# Antibody substitutions against a major tropism determinant N-terminal domain-containing protein

The site on this target, a major tropism determinant N-terminal domain-containing protein, was mostly loop, rich in alanine, glycine and small polar residues. With few large side chains or charges to grip, an antibody Fv had to find partners for exposed backbone and fit against small nonpolar surfaces. All structures and effects described here were computed, and none was measured.

Target sequence: MGPWKPITTEAALGVNTGAASNVSSSRYVRLFNTAAVGTEHLVTLEQSGGTDIGTFTLDGQQEAIIQKDPSDQLFAANAAVMAVGVAINSN

Starting Fv: VH: QVQLVQSGAEVKKPGASVKVSCKASGYTSTNYVIHWVRQAPGQGLEWMGWINFGDGDTNYAQKFQGRVTMTRDTSISTAYMELSRLRSDDTAVYYCARTRDRGDRDARNAMVYWGQGTLVTVSS VL: DIQMTQSPSSLSASVGDRVTITCRASQSIKDDLNWYQQKPGKAPKLLIYAADKLESGVPSRFSGSGSGTDFTLTISSLQPEDFATYYCQQDYSRQYTFGQGTKVEIK

Backbone model:
Amino acid sequence: MGPWKPITTEAALGVNTGAASNVSSSRYVRLFNTAAVGTEHLVTLEQSGGTDIGTFTLDGQQEAIIQKDPSDQLFAANAAVMAVGVAINSN
Amino acid sequence: QVQLVQSGAEVKKPGASVKVSCKASGYTSTNYVIHWVRQAPGQGLEWMGWINFGDGDTNYAQKFQGRVTMTRDTSISTAYMELSRLRSDDTAVYYCARTRDRGDRDARNAMVYWGQGTLVTVSS
Amino acid sequence: DIQMTQSPSSLSASVGDRVTITCRASQSIKDDLNWYQQKPGKAPKLLIYAADKLESGVPSRFSGSGSGTDFTLTISSLQPEDFATYYCQQDYSRQYTFGQGTKVEIK
Repeated sequence: MGPWKPITTEAALGVNTGAASNVSSSRYVRLFNTAAVGTEHLVTLEQSGGTDIGTFTLDGQQEAIIQKDPSDQLFAANAAVMAVGVAINSN
Repeated sequence: QVQLVQSGAEVKKPGASVKVSCKASGYTSTNYVIHWVRQAPGQGLEWMGWINFGDGDTNYAQKFQGRVTMTRDTSISTAYMELSRLRSDDTAVYYCARTRDRGDRDARNAMVYWGQGTLVTVSS
Repeated sequence: DIQMTQSPSSLSASVGDRVTITCRASQSIKDDLNWYQQKPGKAPKLLIYAADKLESGVPSRFSGSGSGTDFTLTISSLQPEDFATYYCQQDYSRQYTFGQGTKVEIK
């Protein structure tokens, strides 16, 4: 993974579809689970209308950078999961 | 202690626009959501939309899509709701309401703190 | 949109009564339901969130229950300050909706 640049303000994800965010319409989102190692939280990606696309588990103190369509929205099982929009260069 | 103070009552003619402000005090975070909810005289509560105060993301009720604009100014801790092409049935008290700070681990968008309400009267 | 239907529309009760208000969603909303109290001329006040969690500072005589489509707000012993209108509201969908309200009046 090449270097990345935060381009939005980091904020906790909401915990359901009603609180889901497209993270400033970002195509790339860095997620970080601030919980202790061993405390896993499910992250859900949805279409803007609330239809689920997919899910994955993020362990405590782990990060992931994911790609999505700009309008796709995210929520997590717990607000310990922080999200920030990023820009990525392919190096 | 979180306080939300809204702008004063307004009287508008049909076809005009109104912009209501909601100023927050008593905290330093931007990690919350501001809802706008209206209540016509003698009627129930009607959700209009929300704005994420931190990143400016908006989510509008379908009924108001195309007529409502929600904005915020983080430098003065103020959210705005503008409703255009006003009709007489837009006469209502307009409330702003705020969630808890999302760093609180309960990141639901429940409406915890409420402004005092702003009466907007639309009449010819 | 998810329709929220409250029952009853109004009720009369005496101080000390146990009061039960129901809210039905047109589809499952899991536990994503909130209850608000509104007194005349005042802004609403959050009582219950996530179907059954009591908001800080709310008296313990208030409780919520239910999941899926059927939800209940209970006031175990009605007090004079509890005469108000109560609204349920779902936050399961990004198209948030309120119930029509239940007015609790003095008998």

Numbering is sequential along each chain. Each variant was built on and compared with the reference, the best design up to that point.

## Heavy-chain N31F + N109M

With N31F + N109M, predicted affinity decreased sharply. Heavy-chain N31 in CDR-H1 had only grazed target A11 and A12, while N109 in CDR-H3 had rested on target A19. The variant could not be placed reliably. Either larger side chain may have crowded the loop.

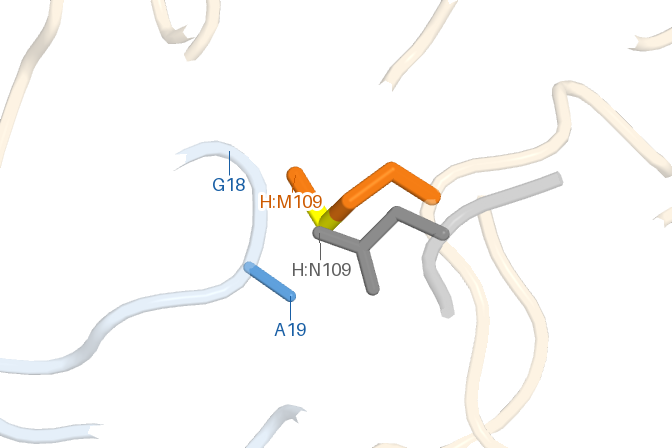
Heavy-chain N109M near target G18 and A19, with the old side chain gray, the new one orange and target residues blue. The close-ups each come from a single predicted structure, whose polar contacts are dashed; the text follows the consensus of the predictions, so the two can differ.

## Heavy-chain R102L + light-chain D91S

This pair ranked far lower. Heavy-chain R102 in CDR-H3 had packed against target A12 and hydrogen-bonded to the backbone of target A12 and A19. Light-chain D91 in CDR-L3 had bonded to target N16 through its own backbone. No dependable pose emerged. Leucine's inability to donate side-chain hydrogen bonds was a plausible cause, though D91S may have contributed.

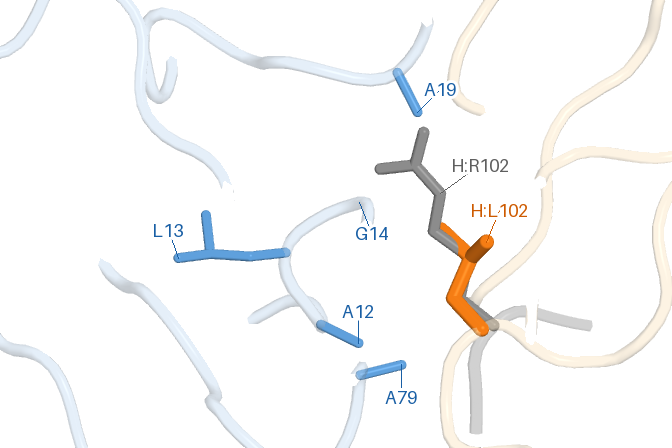
Heavy-chain R102L near target A12, G14 and A19.

## Light-chain D91S + Y96P

The predicted effect of D91S + Y96P was strongly negative. Light-chain Y96 in CDR-L3 had lain against target G18 and hydrogen-bonded to its backbone. Proline lacks both the aromatic ring and the hydroxyl, and could also have bent the loop that presented D91 to target N16. The binding mode became uncertain.

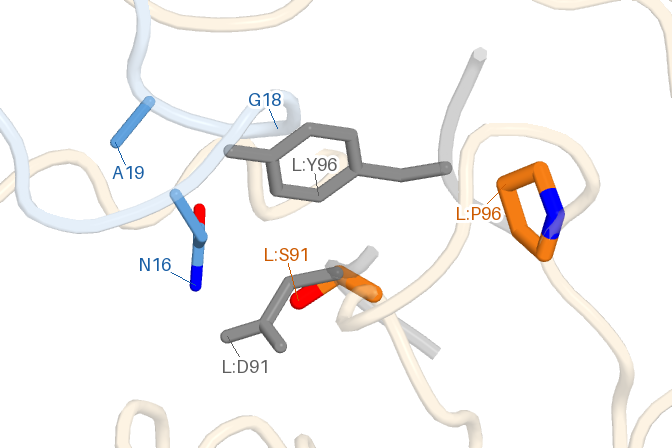
Light-chain D91S + Y96P near target N16, G18 and A19.

## Heavy-chain A107S + light-chain Y96F

These substitutions were expected to hurt badly. Heavy-chain A107 in CDR-H3 had only skimmed the target around L13–V15. Light-chain F96 kept the ring but lacked the hydroxyl that bonded to target G18. The complex had no reliable pose, possibly for want of that bond, although the paired change prevented a firm assignment.

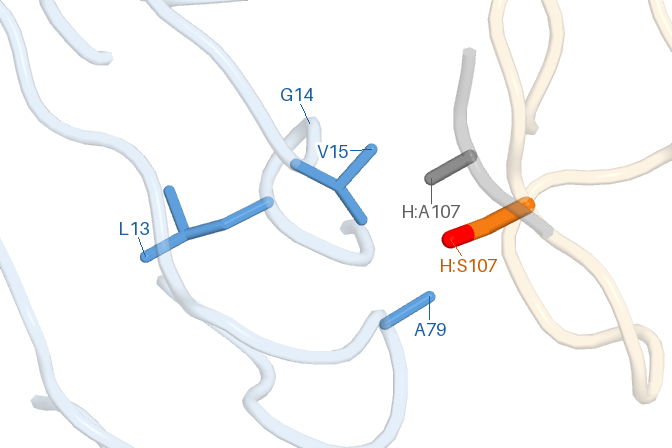
Heavy-chain A107S near target L13, G14, V15 and A79.

## Heavy-chain R102D

R102D alone was predicted to be very harmful. Arginine's long, hydrogen-donating side chain had reached the backbone of target A12 and A19, and the aspartate variant found no settled pose. Short and negatively charged, aspartate is a poor partner for backbone carbonyls. Loss of a donor would fit both this result and the leucine variant.

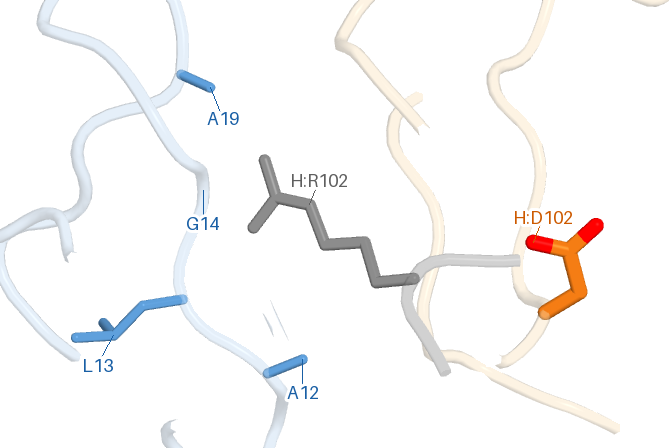
Heavy-chain R102D laid onto the reference pose, near target A12, G14 and A19.

## Light-chain D32Q

D32Q ranked far below the reference. Light-chain D32 in CDR-L1 had packed against target N16 and hydrogen-bonded to it. Glutamine can also form hydrogen bonds, yet the variant could not be positioned with confidence. The contact probably depended on aspartate's shorter reach, its charge, or both.

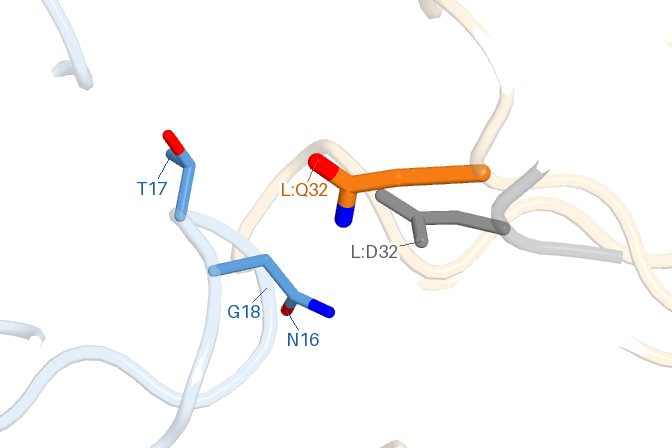
Light-chain D32Q near target N16, T17 and G18.

## Heavy-chain N31D + A107S

N31D + A107S was predicted to be harmless, with no gain to carry forward. Heavy-chain D31 stayed at the fringe of target A11 and A12, while S107 gained a hydrogen bond to the target L13 backbone and packed against G14. That serine was tolerated here pointed to light-chain Y96F as the likelier culprit in the earlier pair.

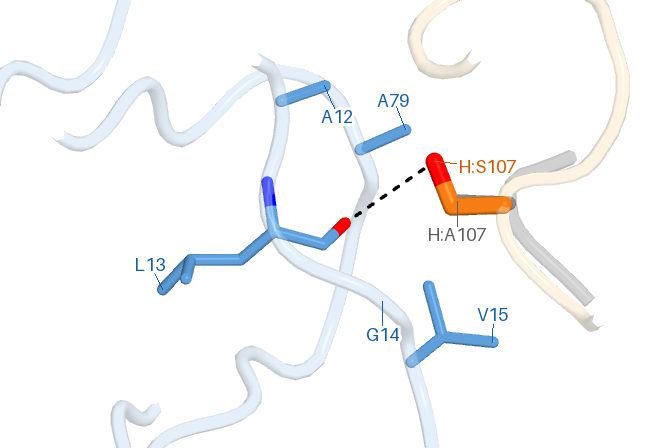
Heavy-chain A107S near target L13, G14 and V15.

## Light-chain R94T

Predicted affinity was essentially unchanged by R94T, which was not kept. Light-chain R94 in CDR-L3 had packed against target G18 and hydrogen-bonded to Q73 and the A20 backbone. Threonine merely brushed this region. Arginine's bonds thus appeared dispensable, perhaps because water could satisfy the same groups.

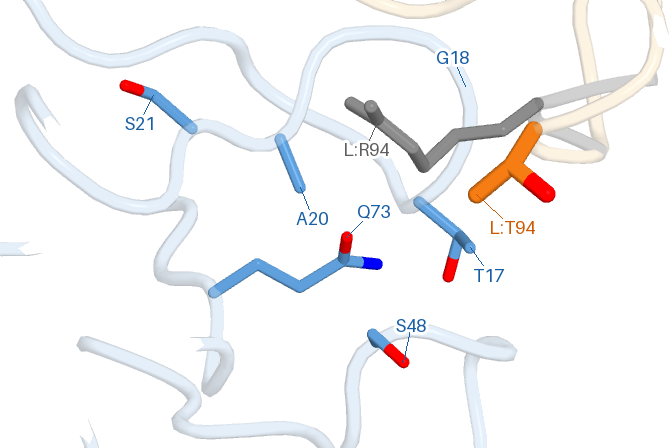
Light-chain R94T near target G18, A20 and Q73.

## Light-chain D91Y + Y92D

D91Y + Y92D had a large negative predicted effect. Both CDR-L3 residues had used their backbones, light-chain D91 bonding to target N16 and Y92 to the target G18 backbone. The swap left no trustworthy pose. Moving bulk and charge may have distorted the loop, since even backbone contacts depend on the side chains that shape it.

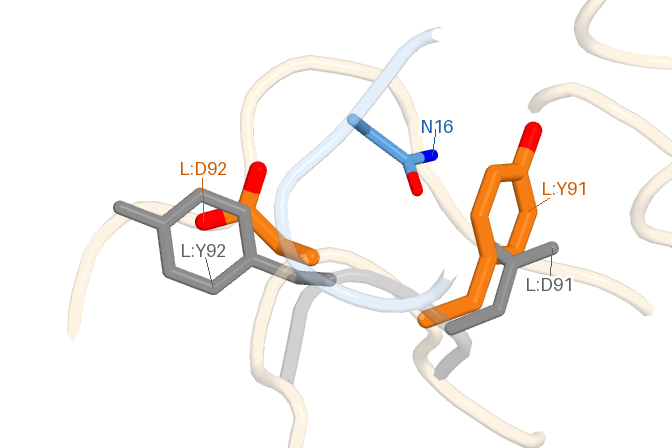
Light-chain D91Y + Y92D near target N16.

## Heavy-chain D57L + light-chain Y96N

This variant ranked lower. Heavy-chain D57 in CDR-H2 had sat loosely beside target S21 and N22, a polar patch unlikely to suit leucine. Light-chain N96 was polar but probably too short to replace tyrosine at target G18. The pose was uncertain, and the two effects could not be separated.

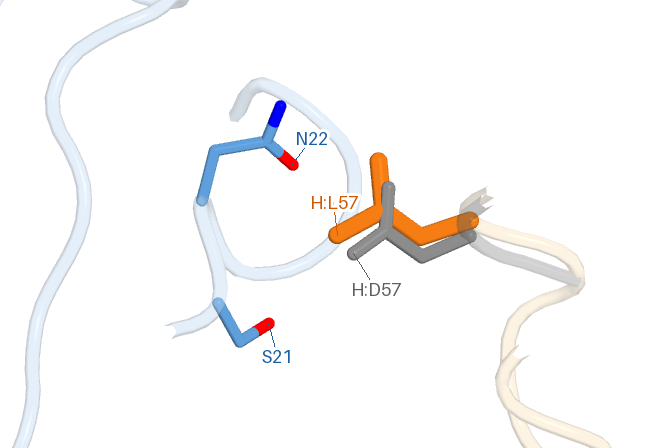
Heavy-chain D57L laid onto the reference pose, near target S21 and N22.

## Light-chain R94N + Y96D

Predicted affinity decreased steeply with R94N + Y96D. Both light-chain residues had contacted target G18, and their replacements gave no credible pose. Because position 94 had accepted threonine, suspicion fell mainly on Y96D, which removed the ring and put a carboxylate near target backbone.

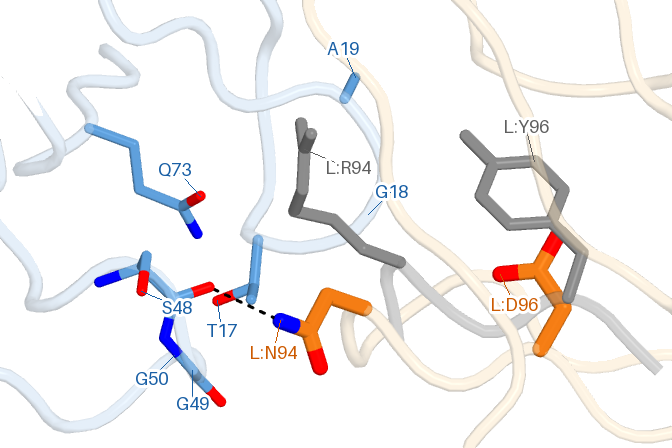
Light-chain R94N + Y96D near target T17, G18 and Q73.

## Heavy-chain G54H + A107S

G54H + A107S ranked higher and became the reference. Heavy-chain G54 in CDR-H2 had scarcely reached target T9, whereas histidine hydrogen-bonded to the target E10 backbone and packed against A11. Heavy-chain S107 made only glancing contact here. The histidine ring was the likelier source of the gain, though it was never tested alone.

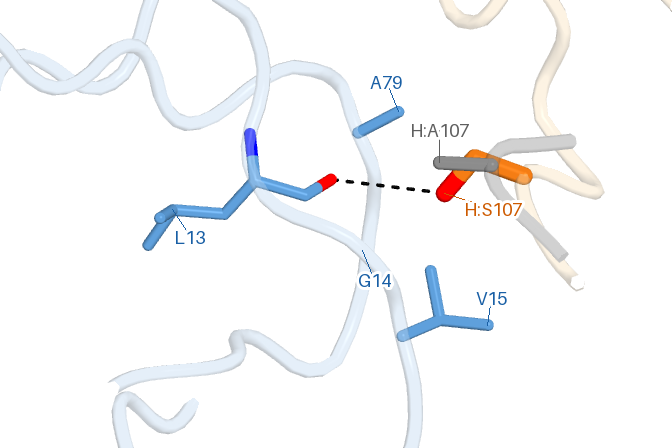
Heavy-chain A107S near target G14, V15 and A79.

## Heavy-chain D55F

D55F was expected to help greatly and was carried forward. Heavy-chain D55 in CDR-H2 had made no lasting contact. Phenylalanine packed against target A11, V23 and A83, and its backbone bonded to target S24. Covering this nonpolar patch with a ring plausibly explained the gain.

Other contacts shifted too. Heavy-chain H54 moved its hydrogen bonding from target E10 to T9, and heavy-chain W50 gained a bond to the target G18 backbone. Light-chain R94 stopped packing against that glycine.

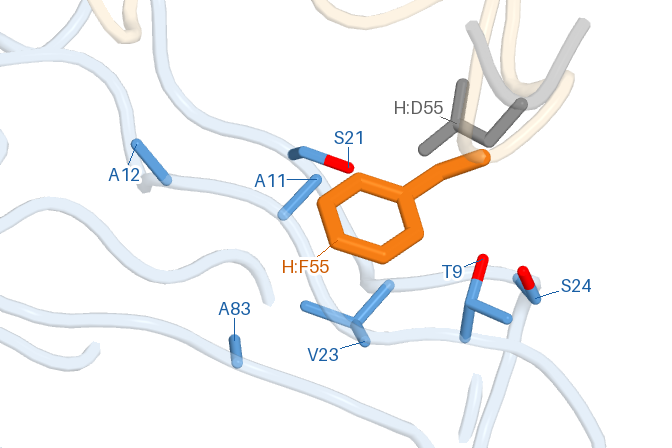
Heavy-chain D55F near target A11, V23, S24 and A83.

## Heavy-chain N52L

N52L was predicted to be harmful. Both asparagine and leucine at this CDR-H2 position only grazed target S21. However, heavy-chain F55 lost its packing against target A83, and heavy-chain S107 lost the bonds it made in the reference to the target L13 and V15 backbone. Asparagine may have helped hold the binding loops in place.

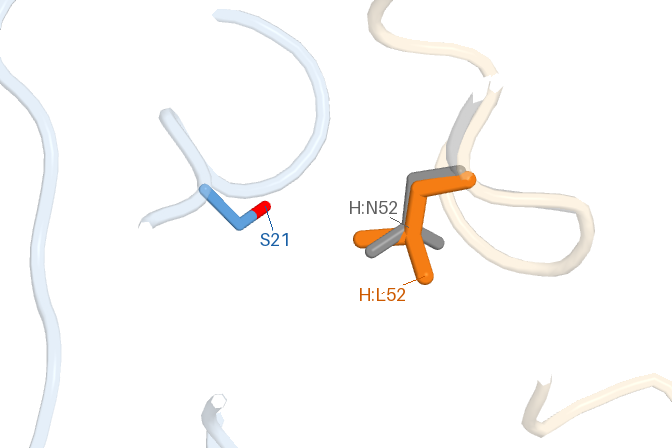
Heavy-chain N52L near target S21.

## Heavy-chain R105V + S107Q

Predicted affinity increased with R105V + S107Q, making this the new reference. In CDR-H3, heavy-chain R105 had lightly touched target A79, while S107 had bonded to the target L13 and V15 backbone and packed against G14 and A79. Neither replacement kept a steady contact, though heavy-chain R102 gained packing against target G14. The contacts did not readily explain the improvement.

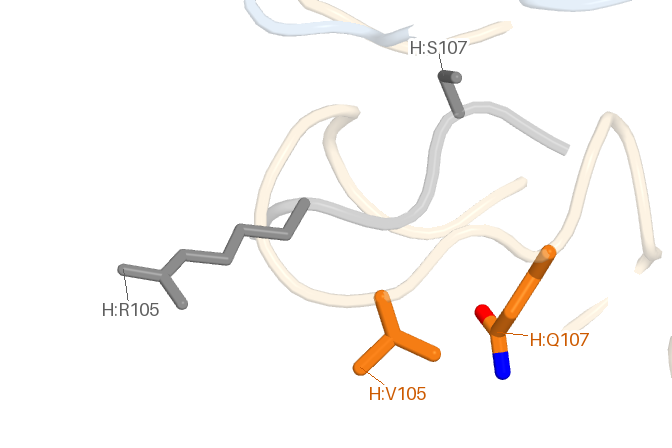
Heavy-chain R105V + S107Q, with the old binder laid onto the new pose and no target residue close enough to draw.

## Heavy-chain D57I + R108K

D57I + R108K ranked much lower. By now, heavy-chain D57 packed against target S21 and N22 and hydrogen-bonded to S21 and the N22 backbone. Heavy-chain R108 in CDR-H3 lay against target N16. No convincing pose remained. Isoleucine could not supply aspartate's bonds, but lysine's narrower tip may also have mattered.

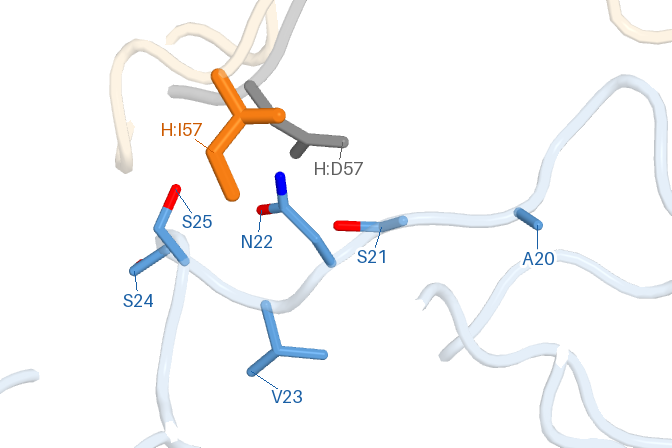
Heavy-chain D57I laid onto the reference pose, near target S21 and N22.

## Light-chain Y92F

The predicted effect of Y92F was neutral, so the reference stood. Light-chain F92 preserved the backbone-to-backbone bond with target G18, which did not involve the tyrosine hydroxyl.

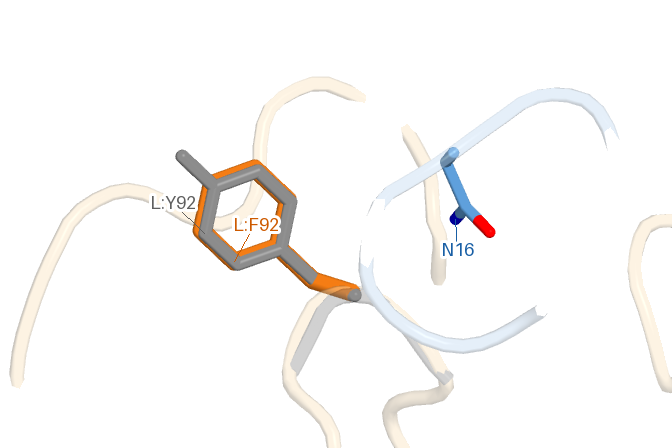
Light-chain Y92F near target N16.

## The resulting design

The best design carried heavy-chain G54H + D55F + R105V + A107Q. It ranked far higher than the start, and its modelled interface was confident.

Final Fv: VH: QVQLVQSGAEVKKPGASVKVSCKASGYTSTNYVIHWVRQAPGQGLEWMGWINFHFGDTNYAQKFQGRVTMTRDTSISTAYMELSRLRSDDTAVYYCARTRDRGDVDQRNAMVYWGQGTLVTVSS VL: DIQMTQSPSSLSASVGDRVTITCRASQSIKDDLNWYQQKPGKAPKLLIYAADKLESGVPSRFSGSGSGTDFTLTISSLQPEDFATYYCQQDYSRQYTFGQGTKVEIK

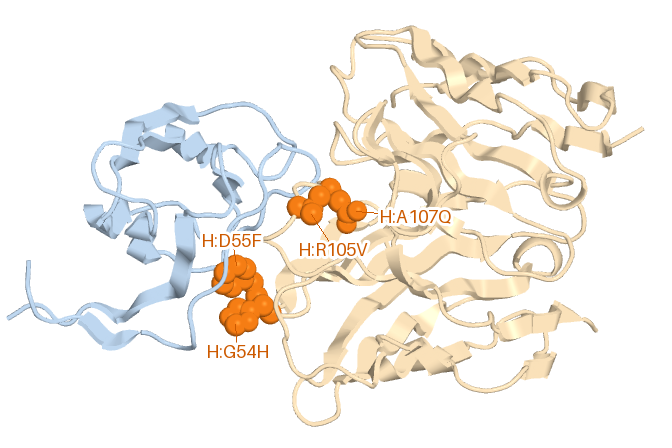
The whole final complex, with the target pale blue, the binder pale orange and side chains that differ from the start as orange spheres.

## What the predictions favored

At target N16–A19, the predictions favored keeping the starting chemistry. That meant a short carboxylate at light-chain 32, tyrosine with its hydroxyl at light-chain 96, and a CDR-L3 shape that presented the backbone of D91 and Y92. Heavy-chain R108 and N109 also lay against this stretch. The evidence for light-chain 91 and 96 and heavy-chain 108 and 109 came only from paired substitutions. Arginine was favored at heavy-chain 102, although it ended up packing against target A12 and G14 without its original hydrogen bonds.

In CDR-H2, the clearest predicted gain came from an aromatic ring at heavy-chain 55, covering target A11, V23 and A83. Around it, the predictions favored a polar ring at 54 for target T9, tryptophan at 50 for target G18, and the small polar N52 and D57 beside target S21 and N22.

Light-chain 92 accepted phenylalanine, light-chain 94 accepted threonine, and heavy-chain 105 and 107 needed no steady target contact. The changes to avoid were aliphatic side chains at heavy-chain 52 and probably 57, replacement of heavy-chain R102 or light-chain D32 or Y96, and swapping light-chain D91 with Y92.